# Minibinder edits against a type II secretion system protein E domain-containing protein

The target is a bacterial type II secretion system protein E domain-containing protein from Pseudomonadota.

Target sequence: MGSDLLTFEEGLKAAMRENPDIIQAGEIRDVRMVEIALTAAETGHLVLATVHANTSLNALLRLLAVFKQEDQPLARSRLAENLRAIITQRLLPRVDRPGRVAACDVLINNSVIQTLIRDPDRTDEIPKQMAEGRTIYGSQTLDQNLMELIEAQEIKLEHALEQAVHPEDLRMKLNLSGKFDMEGL

Starting binder sequence: QEAEAAKDWWKAVAILFGGDDDDEEDQKEMLENAVKRLLKILKENGDDNEKEIKALEAYLKKLEDQ

Co-folded model of the target and the binder:
């Protein structure tokens, strides 16, 4: 089985030129799973993996946290080079009809984000860059998406505030807009 | 050069949430939503994503058929 890994990768590369494979790695719980995902990405696969996290920044930090401290500089470099996107979401009830809508926190990697991933003193600047990158990259913070859903009247204000990363900032933006009754919330 | 092009094309590790929900139907819904969002972003962000887009579209169809 281990000796077949190179043959498997060679066959996978040939299939990828015609019908590329997506590898769903499942829920990442330890360093081995992150290393397999990174190795697959480095050898030409599109890798989809899941992790339990409240935001894209938290997901990134959890991926890094599985590595020993001495291994983290290399892990940061590999993630910066191979990460494409992190999408985290909340499912919220729709206003006045059945079903739910997703509010998404969306990190899209780019050269600035790579720099922030590589620098442990600056990684927490990523949400600001996500917020600034909406038009160019399609990134967004959860709270930006919650604001849009409130303005489109797709979700109830109290549900959005319960899910917001920064509910007091969201309250202030909504109050300043003058479009929503904030009393009692 | 071909290895470099394949590596650039497959430099993605997409992490799909997320959330505190253990329900299998919710997990499937979240996965479908994330793939749709990723497809939208790739289609809007340039013309060298075509192979990734085709792969993700095929994957989404398989998810929806489950």
């Amino acid at each position: 089985m281990g000796s077949d890994l190179l043959t498997f990768e060679e066959g996978l590369k040939a299939a990828m030129r015609e019908n590329p494979d997506i590898i769903q790695a499942g829920e990442i719980r330890d360093v081995r799973m992150v290393e397999i995902a990174l190795t697959a990405a480095e050898t030409g696969h599109l890798v989809l993996a899941t992790v339990h996290a409240n935001t894209s920044l938290n997901a990134l930090l959890r991926l890094l946290a599985v590595f020993k401290q001495e291994d983290q500089p290399l892990a940061r470099s590999r993630l910066a080079e191979n990460l494409r996107a992190i999408i985290t979401q909340r499912l919220l009830p729709r206003v006045d009809r059945p079903g739910r809508v997703a509010a998404c926190d969306v990190l899209i990697n780019n050269s600035v984000i790579q720099t922030l991933i590589r620098d442990p003193d600056r990684t927490d600047e990523i949400p600001k860059q996500m917020a600034e990158g909406r038009t160019i990259y399609g990134s967004q913070t959860l709270d930006q998406n919650l604001m849009e859903l409130i303005e489109a009247q797709e979700i109830k204000l109290e549900h959005a505030l319960e899910q917001a990363v920064h509910p007091e900032d969201l309250r202030m933006k909504l109050n300043l807009s003058g479009k929503f009754d904030m009393e009692g919330l | 050069q071909e290895a470099e092009a394949a590596k650039d094309w497959w430099k993605a590790v997409a992490i799909l949430f997320g959330g505190d929900d253990d329900d299998e139907e919710d997990q499937k819904e979240m996965l479908e939503n994330a793939v749709k969002r990723l497809l939208k972003i790739l289609k809007e962000n340039g013309d060298d994503n075509e192979k990734e887009i085709k792969a993700l579209e095929a994957y989404l169809k398989k998810l929806e058929d489950q």

All structures and effects on binding are computer predictions, not measurements.

(1) The binder bearing L16K+G19L+K51Y is predicted to underperform the template, meaning the best design so far, here the starting binder. In the binder's strand, Leu16 rests on target Leu48 and pairs its backbone with target Ala49, whereas Lys16 keeps neither contact. In the following loop, Leu19 loses the hydrogen bonds from Gly19 to target His52 and Ala53. Binder position 51 stays out of contact. A charge beside a hydrophobic patch is a plausible cost, though the edits are not tested separately.

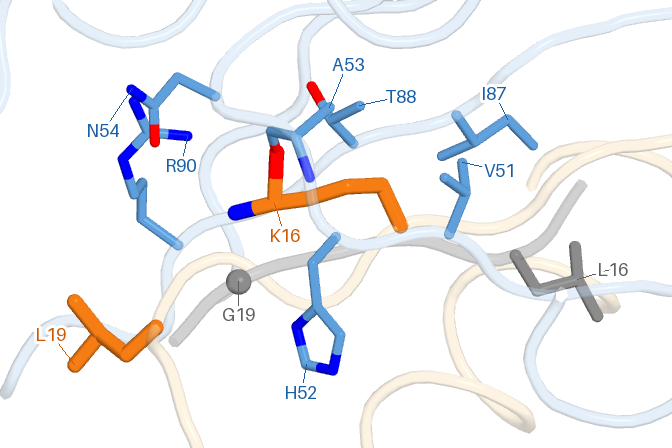
L16K and G19L near target Val51, His52, Ala53 and Ile87, with the old binder laid onto the new pose, old side chains gray, new ones orange and target residues blue. These views use one predicted model apiece and draw its polar contacts as dashes; the text counts only contacts that most of the models share.

(2) E29D+L42T appears, in the model, to have no effect on binding. Glu29, in the binder's second helix, lies against target Leu91 and forms a salt bridge with target Arg100; the shorter Asp29 holds neither. Binder Thr42 adds a hydrogen bond to target Arg84. Either the gain offsets the loss or both matter little. The template stays.

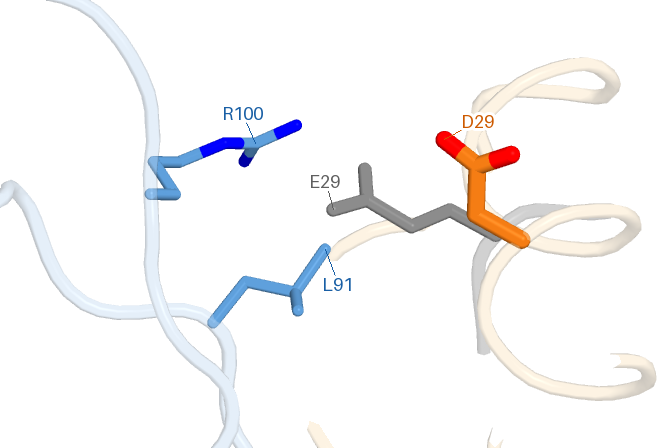
E29D beside target Leu91 and Arg100.

(3) With D21F+L31A+Y59R, the binder is predicted to rank far below the template. No reliable complex emerges, so only the old contacts offer clues. Tyr59, in the binder's third helix, covers target Ile22 and Leu48 and hydrogen-bonds to target Gln24. Binder Leu31 only grazes the target, and binder Asp21 has no stable contact. Replacing an aromatic cover with a charge may be costly, and Ala31 could also loosen the binder's fold.

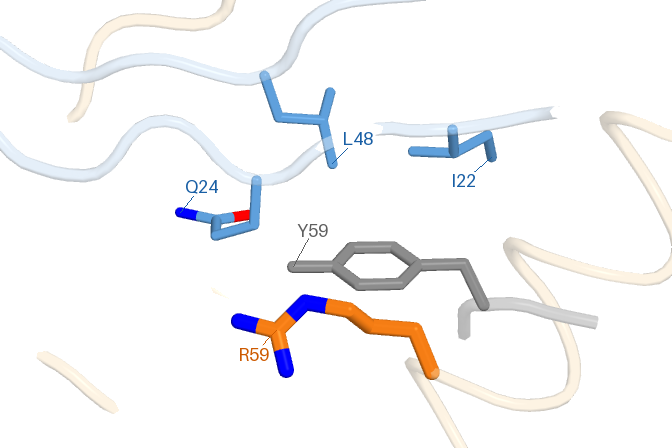
Y59R with target Ile22, Gln24 and Leu48.

(4) Predicted binding after L31Y+L56F is essentially unchanged. Binder Tyr31 reaches target Thr50. In the third helix, binder position 56 keeps target Leu46 but trades target Ile22 for Leu48. Binder Arg37 gains a hydrogen bond to target Gln140, while binder Gly19 loses one to target Ala53. This face seems to accommodate larger rings without rewarding them, and neither edit is kept.

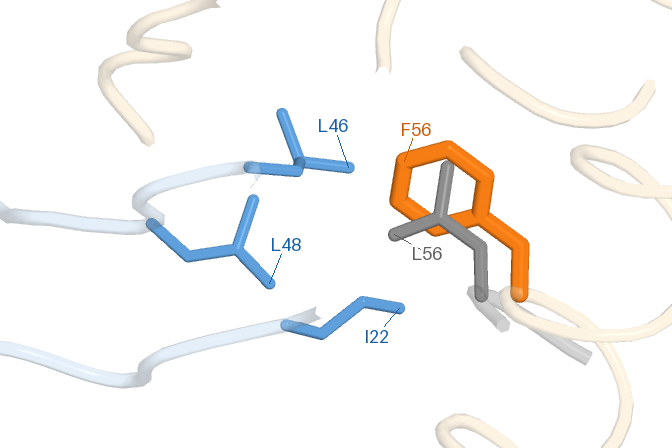
L56F against target Ile22, Leu46 and Leu48.

(5) The binder bearing E2D+L16Q+A34P is expected to bind less well than the template. Binder Gln16 leaves target Leu48 and Ala49 for His52, Ala53, Ile87 and Thr88, suggesting a displaced strand. Binder Pro34 still meets target Ile87 and adds Gln89, but proline can distort a helix, and nearby Glu29 loses its salt bridge to target Arg100. Binder position 2 makes no lasting contact. Either the polar strand residue or the proline could be responsible.

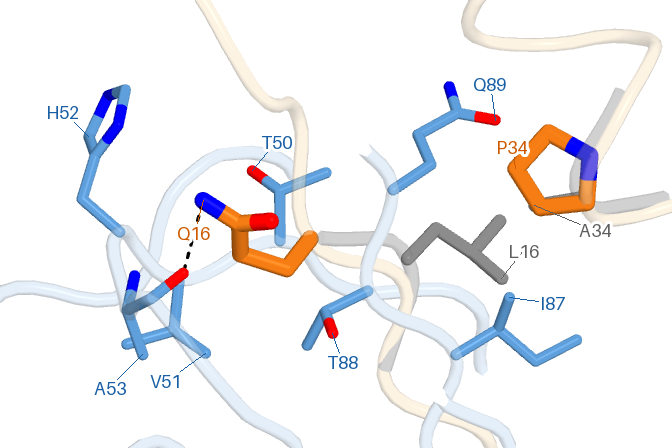
L16Q and A34P near target His52, Ala53, Ile87, Thr88 and Gln89.

(6) I15N+E52R appears to impair modelled binding. Binder Ile15 sits against the hydrophobic target residues Leu63 and Ile86. Asn15 retains the backbone bonds to target Ala85 and Ile87, but its side chain lies by target Ala49, Thr50 and Val51 instead. Binder Arg52 makes new contacts with target Gly44 and Leu46. A likely reading is that these cannot repay the loss of a nonpolar anchor.

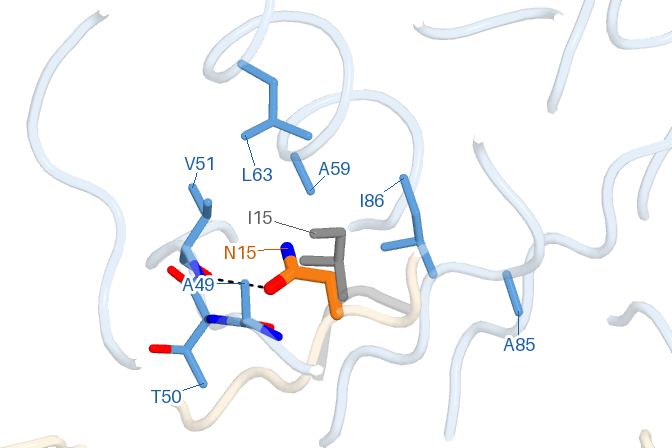
I15N among target Ala49, Val51, Leu63 and Ile86.

(7) With D26W+I41R, the binder likely falls far below the template in predicted binding, and the model cannot place it reliably. Both positions lie in the binder's second helix. Asp26 touches target Leu91 and pairs with target Arg100, a salt bridge tryptophan cannot form. Ile41 leans on target Ile108, a nonpolar partner that probably suits a long, charged arginine poorly. Their shares of the loss are unknown.

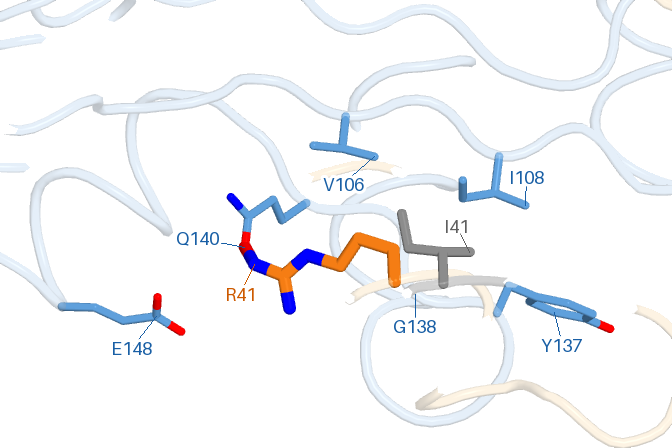
I41R near target Val106, Ile108, Tyr137 and Gly138.

(8) Computed binding after A14K+G19M is about the same. Binder Ala14 pairs its backbone with target Val47 and Ala49, whereas Lys14 only brushes the target. Binder Met19 likewise gives up the hydrogen bonds of Gly19, and binder Leu56 picks up target Leu48. The contacts do not explain why these losses cost so little, but glycine at 19 seems dispensable. The template is retained.

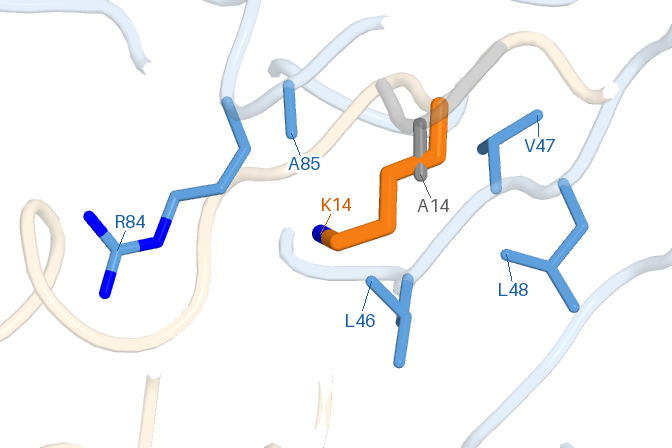
A14K beside target Val47, Arg84 and Ala85.

(9) The binder bearing Q1S+W10K+V13L is predicted to outperform the template. Binder Leu13 keeps the backbone bonds of Val13 to target Asn82 and Arg84, and its longer side chain reaches target Val47 and Leu83. Binder Lys10 exchanges the tryptophan's packing on target Asp21 and Leu46 for a backbone bond to target His45, while binder Ser1 scarcely meets the target. Better filling of a hydrophobic pocket is a reasonable explanation, though Leu13 is not isolated. All three edits enter the template.

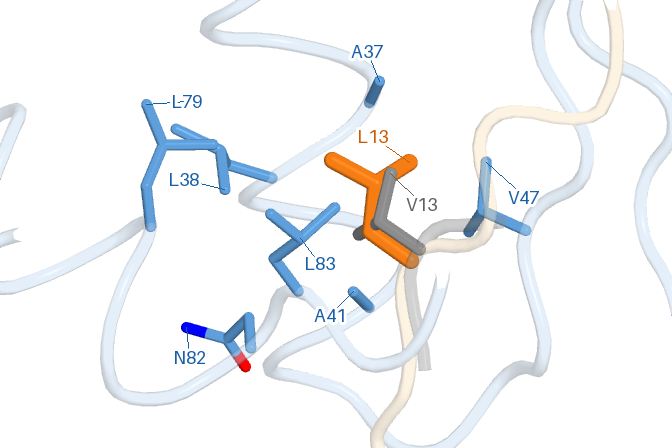
V13L among target Ala41, Val47, Leu79 and Leu83.

(10) F17A+I41V appears to improve predicted binding. Binder Phe17 lies on target Thr50 with a backbone bond to target Ile87. Ala17 keeps that bond, adds another to target Gln89 and nestles against target Val51 and Thr88. Binder Val41 holds target Ile108 and adds Gly138. Binder Trp9 also moves from target Arg84 to Asp21 and Gly44. Smaller side chains may let the strand and helix seat more closely. Both edits are carried forward.

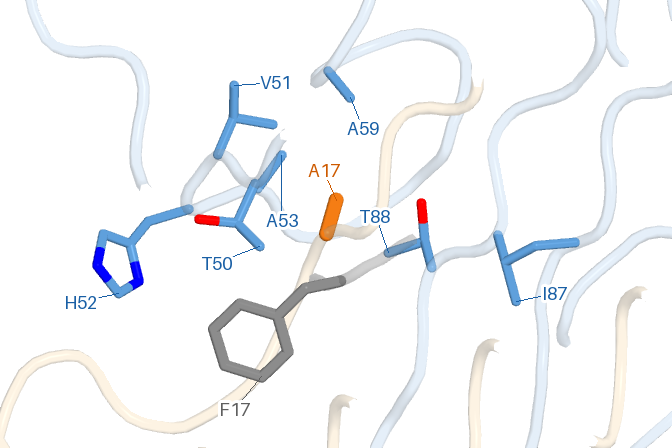
F17A near target Thr50, Val51, Ile87 and Thr88.

(11) With A12I+G18L, the binder's expected rank is below the template's. These positions flank the binder's strand. Ile12 contacts target Leu46 and Arg84 but loses the packing of Ala12 on target Ala41 and its backbone bond to target Asn82. Leu18 gains target Thr50 and His52 but drops a backbone bond to target Ala53, and binder Ala17 loses its bond to target Gln89. Bulk at either end may pry the strand away.

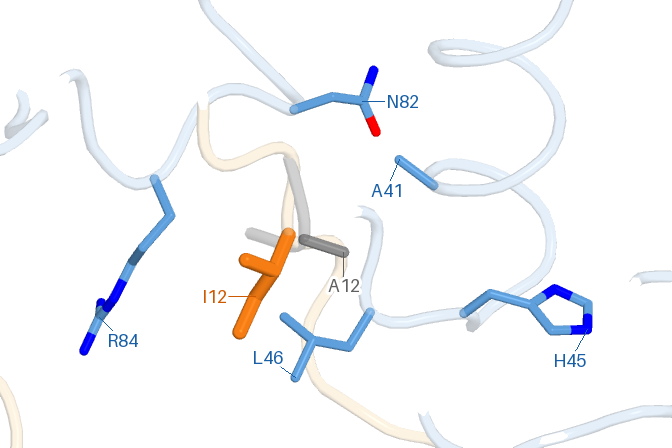
A12I with target Ala41, Leu46, Asn82 and Arg84.

(12) Predicted binding after A14I+L16Y is improved. Both binder positions keep their backbone pairing with the target strand running from Val47 to Val51. Ile14 adds packing on target Leu48 and Arg84. Where Leu16 touches target Ile87 in the template, Tyr16 spreads over target Leu48, Ala49 and Thr50 and hydrogen-bonds to target Gln24. Unlike lysine or glutamine, tyrosine offers a broad nonpolar ring with a polar tip, which probably suits this surface. The pair joins the template, with credit shared.

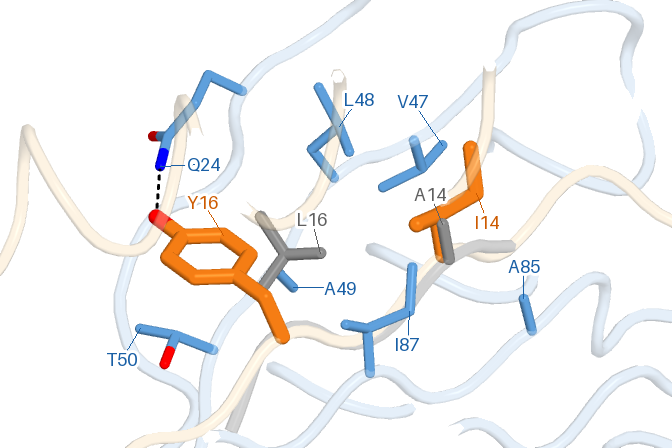
L16Y and A14I over target Gln24, Val47, Leu48, Ala49 and Thr50.

(13) The binder bearing A12G+D20A is predicted to perform like the template. Binder Gly12 loses the packing on target Ala41 and Leu46, keeps the backbone bond to target Val47, and swaps target Asn82 for His45. Binder Ala20 gains a backbone hydrogen bond to target His52, and binder Trp9 shifts to target Arg84 and Ala85. The loop before the strand seems able to settle in more than one way. Neither edit is adopted.

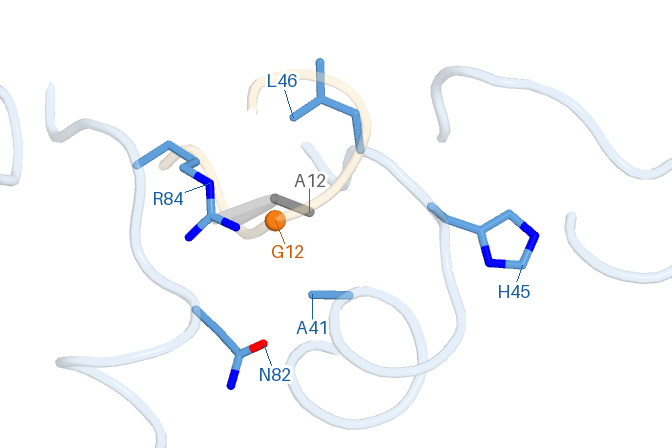
A12G near target Ala41, His45, Leu46 and Asn82.

(14) D8F+G18S+G19P appears to leave computed binding unchanged. Binder Gly18 and Gly19 only skim the target in this template. Ser18 makes a backbone bond to target Ala53 and Pro19 touches target Arg90, while binder Phe8 finds no stable partner. The strand's exit seems to tolerate compact residues without gaining from them, so the template stands.

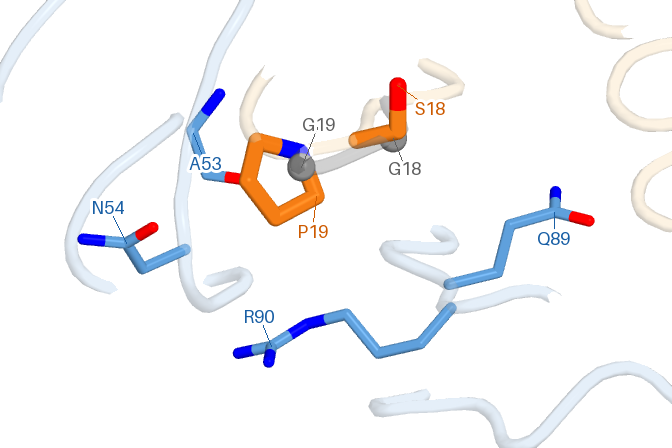
G18S and G19P beside target Ala53, Asn54, Gln89 and Arg90.

(15) With K10N+K11D+V41Y, the binder is predicted to rank far below the template. Binder Lys11 lies along target Leu83, Arg84, Asn109 and Gln114; the short, acidic Asp11 abandons them for a hydrogen bond to the backbone of target Gly44. Binder Trp9 loses its hold on that glycine, and binder position 10 remains marginal. Binder Tyr41 keeps target Ile108 but loses Gly138. A rearranged loop, crowding at 41, or both could explain the drop.

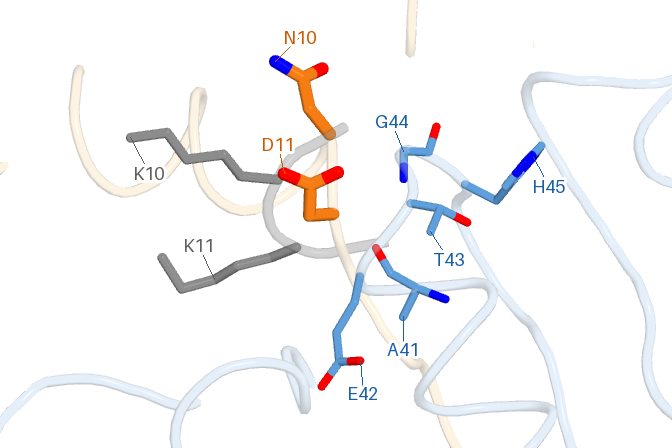
K11D and K10N near target Ala41, Gly44 and His45, with the old binder laid onto the new pose.

(16) Modelled binding after D8F+A12G+E44R is about level with the template. Binder Phe8 now lies on target Arg84 and Asn109, and binder Arg44 reaches the target loop from Thr135 to Gly138, where Glu44 has no steady partner. Binder Gly12 again gives up target Ala41 and Leu46, and binder Trp9 again moves toward target Arg84. The new peripheral contacts bring no net gain, and the edits are not kept.

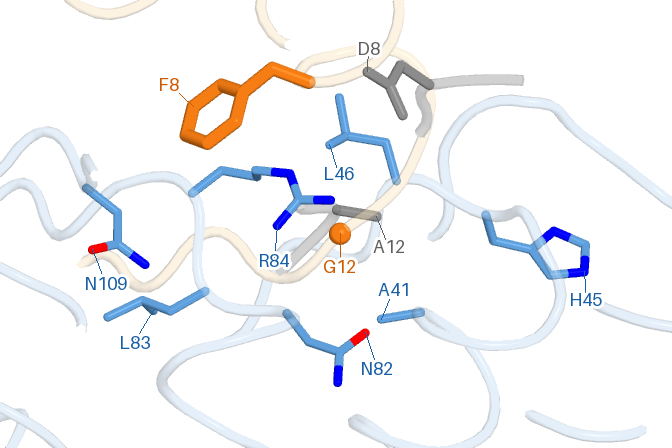
A12G and D8F near target Ala41, His45, Arg84 and Asn109.

The best design is variant 12, which carries Q1S+W10K+V13L+A14I+L16Y+F17A+I41V. Its interface is modelled with confidence, and it is predicted to bind far better than the starting binder.

Final binder sequence: SEAEAAKDWKKALIIYAGGDDDDEEDQKEMLENAVKRLLKVLKENGDDNEKEIKALEAYLKKLEDQ

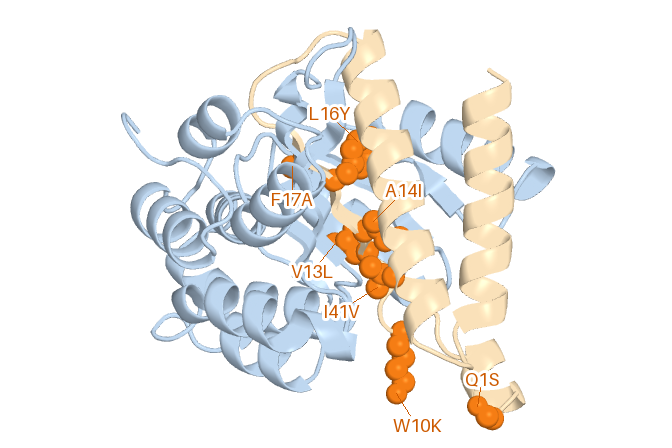
The whole final complex, with the target pale blue, the binder pale orange and side chains that differ from the start as orange spheres.

The predictions favor a binder whose residues 12 to 17 pair through the backbone with two target segments, Val47 to Val51 and Asn82 to Gln89. Along this strand they favor leucine at 13 against target Val47 and Leu83, isoleucine at 14 on target Leu48, and isoleucine at 15 against target Leu63 and Ile86. Tyrosine suits 16, where it reaches target Gln24, while 12 and 17 do well with small side chains.

Around the strand, the favored binder keeps Lys11 along target Arg84, a compact nonpolar residue at 41 on target Ile108, and Tyr59 over target Ile22 and Leu48. Its Asp26 and Glu29 pair with target Arg100, although the Glu29 bridge seems expendable.

The predictions argue against lysine or glutamine at binder position 16, asparagine at 15, bulk at 12 or 18, proline at 34, large residues at 41, and replacing Lys11, Asp26 or Tyr59 with very different chemistry. Every variant combines edits, so these preferences are inferred from groups of changes.